# Exploring a minibinder interface with a Bet v I/Major latex protein

The target is a Bet v I/Major latex protein domain-containing protein from Brassicales.

Target sequence: MAQMAKSMIEVEINVSADKIFQAIKATSRSVPKLSPEKILSVEEQFGGDCKGTKNWTLSVDGKVEKMKERVEIDEENKSMTVFVYDGDVMENYSSFTCNLQIIPKLHGRSVARWSWEYEKLHSDSPAPNKYMDFAVYLTKDIETNLLKKT

Starting minibinder: MTPEEKRRAKAAVLRRVQAGRRRRRRVLERAERRGARFTPEQLARYKELGVEIRLLAIEIHFAPPESGEEAELFRQFQTALEEAIEILRSAQ

Co-folded model of the target and the binder:
Amino acid sequence: MAQMAKSMIEVEINVSADKIFQAIKATSRSVPKLSPEKILSVEEQFGGDCKGTKNWTLSVDGKVEKMKERVEIDEENKSMTVFVYDGDVMENYSSFTCNLQIIPKLHGRSVARWSWEYEKLHSDSPAPNKYMDFAVYLTKDIETNLLKKT
Amino acid sequence: MTPEEKRRAKAAVLRRVQAGRRRRRRVLERAERRGARFTPEQLARYKELGVEIRLLAIEIHFAPPESGEEAELFRQFQTALEEAIEILRSAQ
Repeated sequence: MAQMAKSMIEVEINVSADKIFQAIKATSRSVPKLSPEKILSVEEQFGGDCKGTKNWTLSVDGKVEKMKERVEIDEENKSMTVFVYDGDVMENYSSFTCNLQIIPKLHGRSVARWSWEYEKLHSDSPAPNKYMDFAVYLTKDIETNLLKKT
Repeated sequence: MTPEEKRRAKAAVLRRVQAGRRRRRRVLERAERRGARFTPEQLARYKELGVEIRLLAIEIHFAPPESGEEAELFRQFQTALEEAIEILRSAQ
């Protein structure tokens, strides 16, 4: 029986939770500038049934991938949930959702907790390791760029 | 409606969405066990319906509870889901 699977990683960050959350929250304005080798472009859809969705072009494991998503932001808990509905990701999954929660730590530090919930489309679909690697690299790129501005 | 009533109504609709997705998953598992194969046309349409179903589920999540918008989105979800299931059942 195909079931929902879960994966989780945590990335240590030497930037305050407020700084990193604000940078990631403003994705169409900030993240392409903070991680240009990983985020090649983003377009936001306006009007029609797809209003509020974003079309991303990303560099994942050295290959160009497209992804369509809609995000839910929880300001209070410094959390974002990304609902993916189309793109290269969906060649292997019938459902793919990513959550990012930023956890504040002492001395101007934080942790990015990335988690995925997914359902494999095929019995031989891989675990989402390349997307987990992408999240780690993205987080470190953003951290590096935020530290340069301090 | 009270905020509590709105939360309960949304949860009920989302449970129906998840039940529909589980039903499609069960039909898919049965097709895989019998070694079913899709024509290129069936596969293309099934993938197109998958995008539509996923987007509709997201839109239902964001729609105001107990709204006409929510109800219409759910009807569209059911229609797309039934077509996808029919493709799975008809595959040889």

All structures and binding effects described here come from computational prediction, and none has been measured.

## The second helix and its surroundings

Step 1. What does E52R, a charge reversal on the binder's second helix, do?

Prediction: Computed binding goes up, and E52R enters the baseline, the best design so far, on which each new step builds. Neither glutamate nor arginine holds a steady contact with the target, so the contacts leave this gain unexplained.

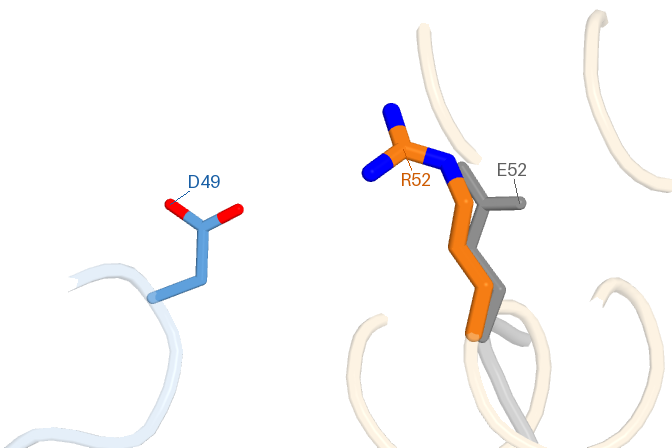
E52R near target D49, with the old side chain gray, the new one orange and target residues blue. Throughout, dashed lines are the polar contacts of just the one model drawn; some don't hold up in repeat predictions, and the text doesn't count them.

Step 2. How does the binder respond to R54L on the same helix?

Prediction: The variant is far inferior by the score. Arginine hydrogen-bonds to the backbone of target Y85 and rests against Y85 and M90. With leucine, no reliable binding pose emerges, plausibly because its side chain cannot supply that bond.

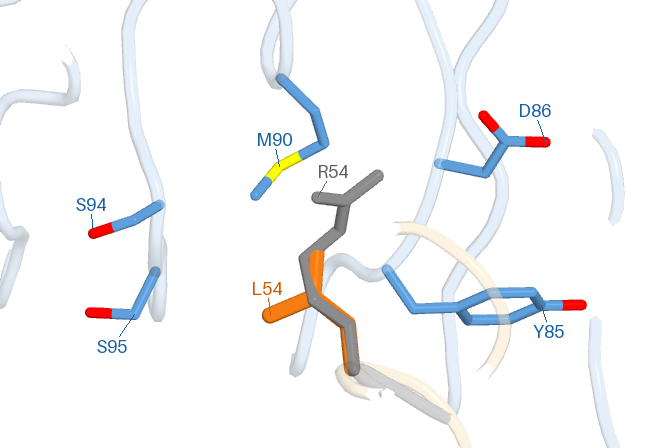
R54L laid onto the earlier pose, with target Y85, D86 and M90.

Step 3. What happens when E29R in the first helix is paired with F38L in a loop?

Prediction: The pair is computed to be favorable and joins E52R in the baseline. E29 only grazes target M1 and A2, while R29 and both versions of residue 38 lack lasting target contacts. The contacts offer no clear cause, and neither substitution can be credited alone.

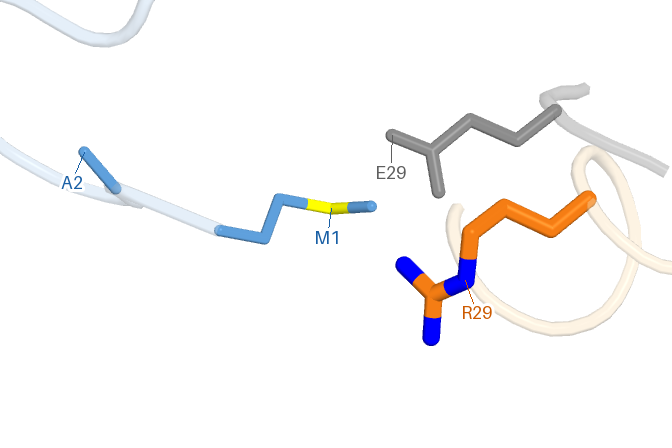
E29R near target M1 and A2.

Step 4. What comes of L55F, which puts an aromatic ring on the second helix?

Prediction: Computed binding goes down, so leucine stays. Leucine touches target Y85, whereas phenylalanine also reaches D49 and C50, and binder E59 gains a salt bridge to target R70. These additions do not explain the decline, but show that a wider footprint need not help.

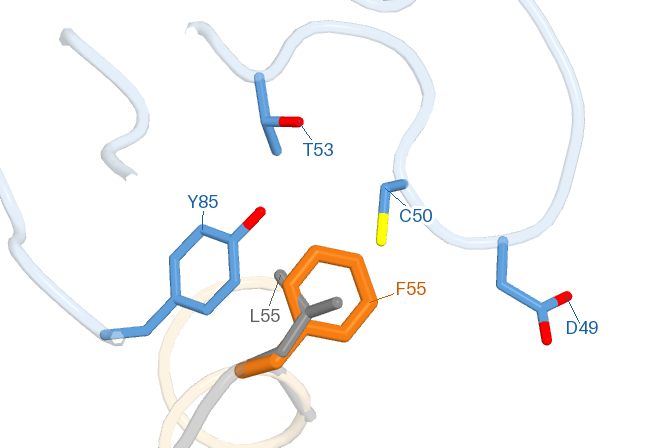
L55F among target D49, C50, T53 and Y85.

Step 5. How does shortening a second-helix acid with E59D affect the design?

Prediction: It is computed to be strongly unfavorable. Glutamate only brushes target D49 and R70. Aspartate forms a salt bridge with R70, which binder L55 now touches too. Holding a negative charge on a shorter arm near D49 may cost more than the bridge returns.

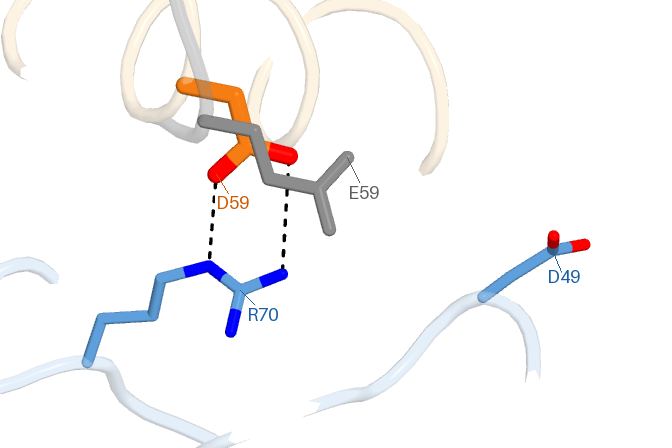
E59D with target D49 and R70.

## The first helix opposite target E119

Step 6. What follows from reversing a first-helix charge with R25E?

Prediction: The design is inferior by the score. Arginine lies against target E119 and forms a salt bridge with it. Glutamate touches target A2 instead and brings a like charge close to E119, probably turning attraction into repulsion.

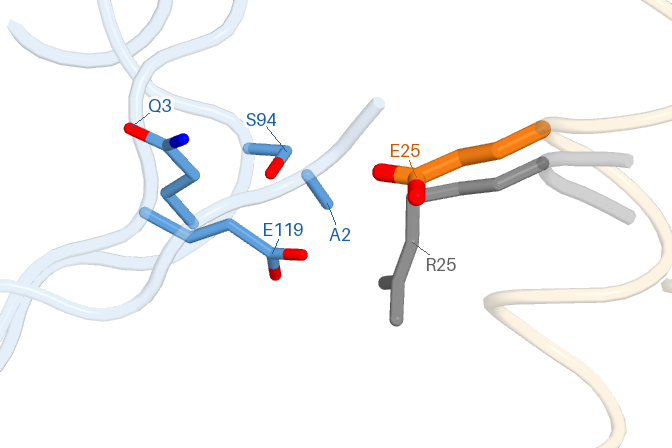
R25E with target A2, Q3, S94 and E119.

Step 7. And what about an uncharged ring there, R25Y?

Prediction: Computed binding falls, and R25 stays. Tyrosine settles against target S94, giving up the salt bridge to E119. Both replacements lose that pairing, which suggests that avoiding repulsion is not enough and the positive charge itself is useful.

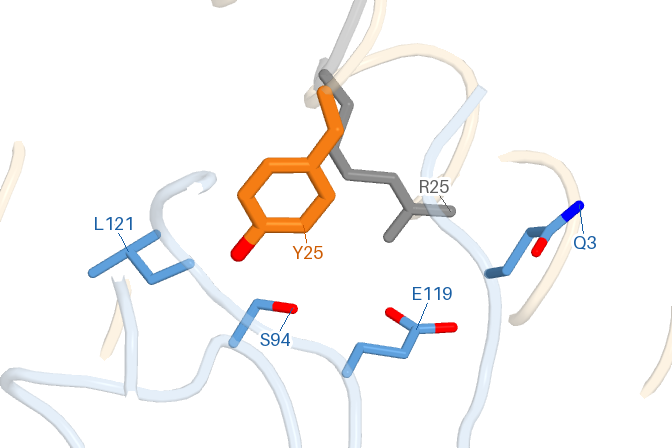
R25Y with target Q3, S94, E119 and L121.

## Along the target's strands

Step 8. How do V51H and R54M fare together on the second helix?

Prediction: Computed binding drops sharply. Valine sits against target Y85 and D86, while histidine hardly reaches Y85. Methionine keeps arginine's packing against target Y85 and M90 but lacks the backbone hydrogen bond, and binder I58 loses touch with target R70. This step cannot divide the cost between the substitutions.

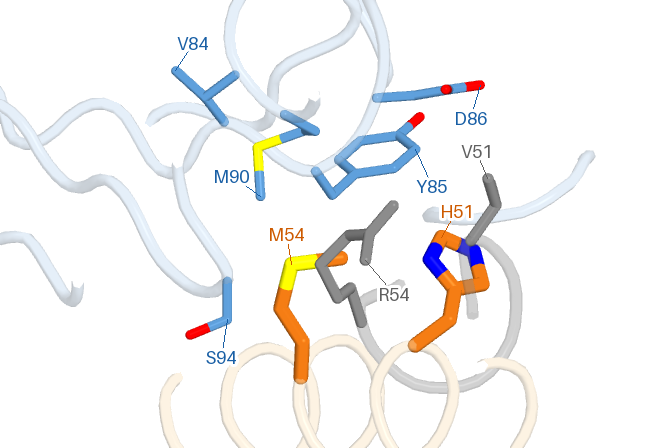
V51H and R54M around target Y85, D86 and M90.

Step 9. What results from combining R25H in the first helix with F62N in the second?

Prediction: The combination is far inferior by the score, and the binder cannot be placed with confidence. In the baseline, R25 pairs with target E119, and F62 covers target R70, E72 and F83. A mostly neutral histidine and a small polar asparagine could each undermine one patch.

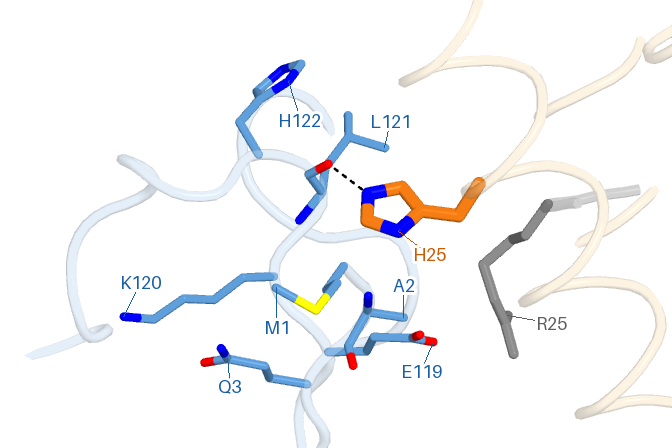
R25H near target M1, A2, E119 and neighboring residues.

Step 10. What does a larger ring, F62W, do on its own?

Prediction: Tryptophan is computed to be highly unfavorable. Phenylalanine's seat on target R70, E72 and F83 gives way to an uncertain pose. The double ring may fit this surface poorly, although no dependable contacts are available to confirm it.

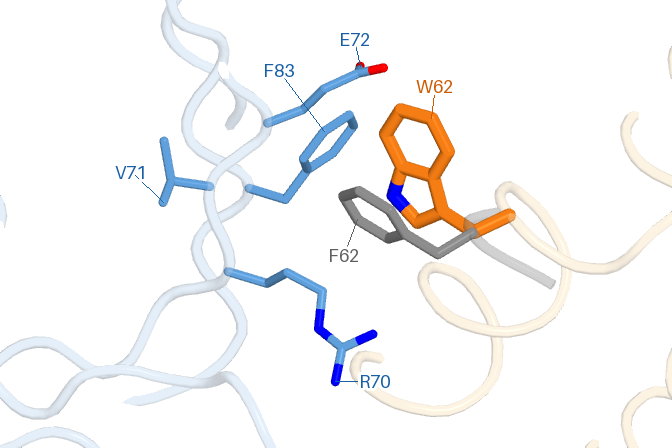
F62W with target R70, V71, E72 and F83.

Step 11. What happens when L55E places an acid beside target Y85?

Prediction: Computed binding is essentially unchanged, and the baseline keeps leucine. Glutamate still leans on Y85. Binder E59 gains a hydrogen bond to Y85, R54 gains one to the backbone of target S94, and H61 packs against target E72. Meanwhile, binder V51 leaves target Y85 and D86, and R54 loses its packing against Y85. The gains and losses may cancel.

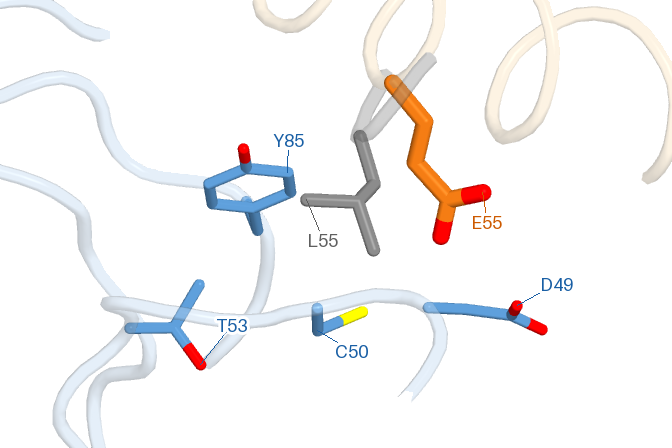
L55E among target D49, C50, T53 and Y85.

Step 12. How does adding a hydroxyl through F62Y play out?

Prediction: Computed binding goes down steeply. Phenylalanine rests on target R70, E72 and F83, but tyrosine yields no trustworthy pose. Together with F62W, this suggests that aromatic character alone is insufficient, and that the site prefers phenylalanine's size and nonpolar edge.

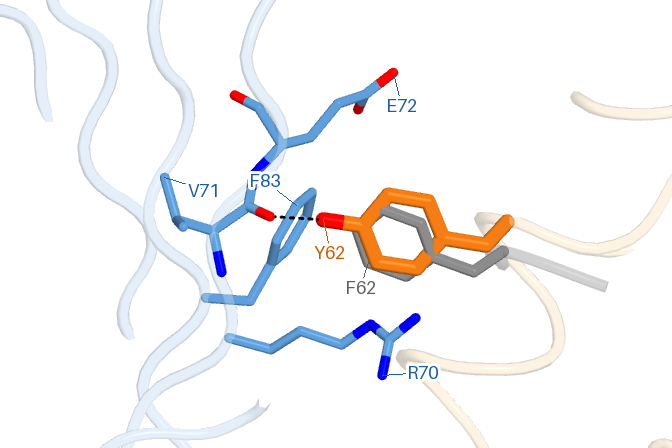
F62Y with target R70, V71, E72 and F83.

Step 13. What is the joint effect of V51L and I58D on the second helix?

Prediction: The pair is computed to be very unfavorable, leaving the pose unresolved. In the baseline, V51 meets target Y85 and D86, and I58 lies across target R70, F83 and Y85. Burying aspartate against those rings is a likely penalty, but the bulkier leucine may contribute.

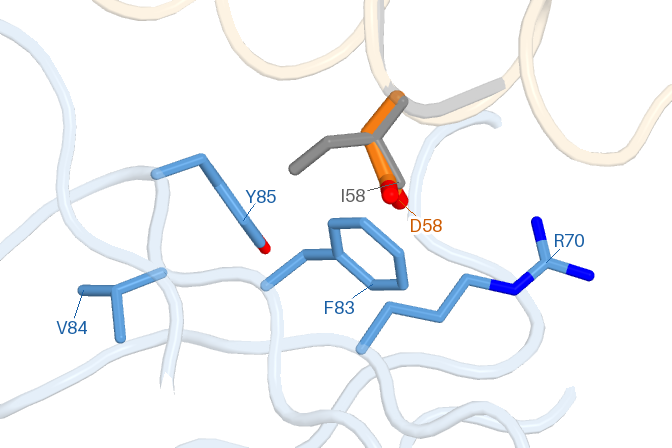
I58D laid onto the earlier pose, with target R70, F83, V84 and Y85.

Step 14. What does V51Y do at the contact with target Y85 and D86?

Prediction: It is inferior by the score. Tyrosine preserves both of valine's contacts and adds packing and a hydrogen bond with target D49, while binder L55 reaches target C50. The contacts do not account for the loss.

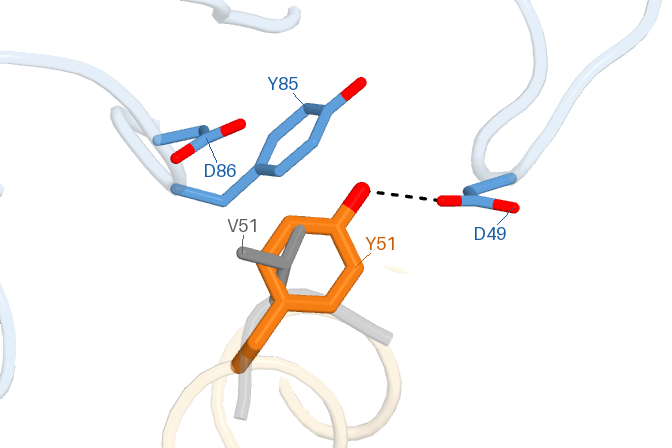
V51Y beside target D49, Y85 and D86.

Step 15. How does exchanging rings with H61F affect the second helix?

Prediction: Computed binding declines. Both rings touch target F83, but only histidine hydrogen-bonds to target E72. Losing that bond probably matters, and a new salt bridge from binder E59 to target R70 does not make up the difference.

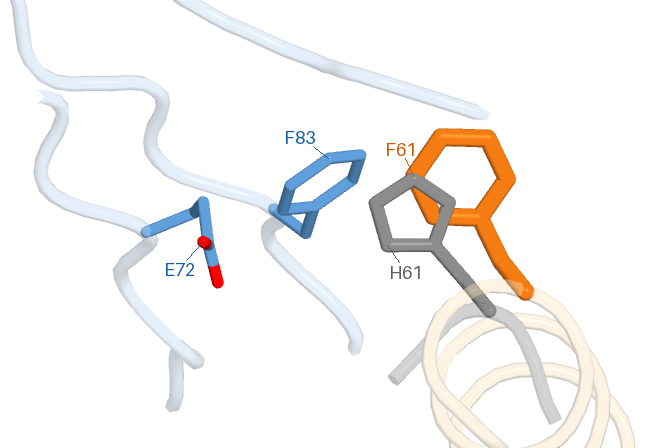
H61F beside target E72 and F83.

Step 16. What does R54M do when valine remains at position 51?

Prediction: Alone, it is far inferior by the score. Methionine retains contact with target Y85 and M90 but loses the backbone hydrogen bond. Binder V51 also separates from target Y85 and D86, and I58 from target R70. Taken with R54L, this suggests that arginine's bond holds the helix in place for its neighbors.

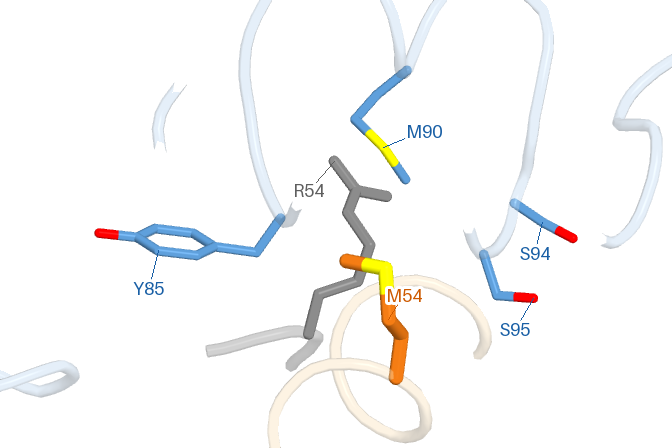
R54M with target Y85, M90, S94 and S95.

## The target loop around D49

Step 17. What comes of E59Q, which turns a second-helix acid into an amide?

Prediction: The design is far superior by the score and becomes the baseline. Where glutamate merely skims target D49 and R70, glutamine hydrogen-bonds to R70 and to the backbones of target D49 and K51. The amide can both donate and accept hydrogen bonds and brings no negative charge toward D49, which likely explains the gain. Binder R52, introduced in step 1, now forms a salt bridge with D49, while H61 gains packing against target E72 and F62 against target V71.

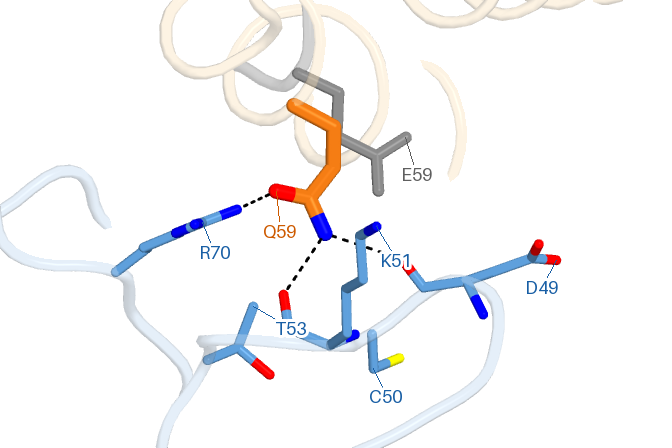
E59Q with target D49, C50, K51, T53 and R70.

## The whole interface

The best design carries E29R, F38L, E52R and E59Q. Its computed binding is far above that of the starting design, and its confidently predicted interface also includes a salt bridge from E69, on the binder's third helix, to target K51.

Final sequence: MTPEEKRRAKAAVLRRVQAGRRRRRRVLRRAERRGARLTPEQLARYKELGVRIRLLAIQIHFAPPESGEEAELFRQFQTALEEAIEILRSAQ

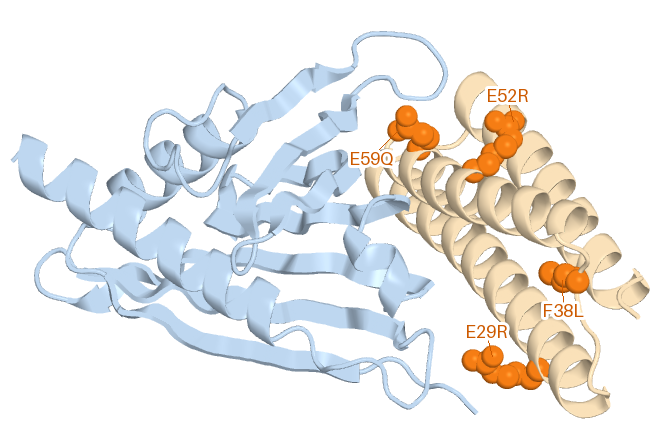
The final complex, with the target pale blue, the binder pale orange and side chains that differ from the start as orange spheres.

The predictions favor a helix laid across target R70, F83 and Y85 and secured by hydrogen bonds to the target backbone. On the binder, that means arginine at 54 and glutamine at 59, with phenylalanine at 62 for packing. Isoleucine suits 58, though it is only replaced alongside another substitution. Support comes from compact valine at 51, hydrogen-bonding histidine at 61, and arginines at 25 and 52 facing target E119 and D49. Position 55 accepts leucine or glutamate.

The predictions argue against nonpolar replacements at 54 or 61, acids at 25 or 59, tyrosine at 25, bulky rings at 51 or 55, and tyrosine or tryptophan at 62. They favor side chains matched to their site in size and bonding chemistry over those that simply add contacts.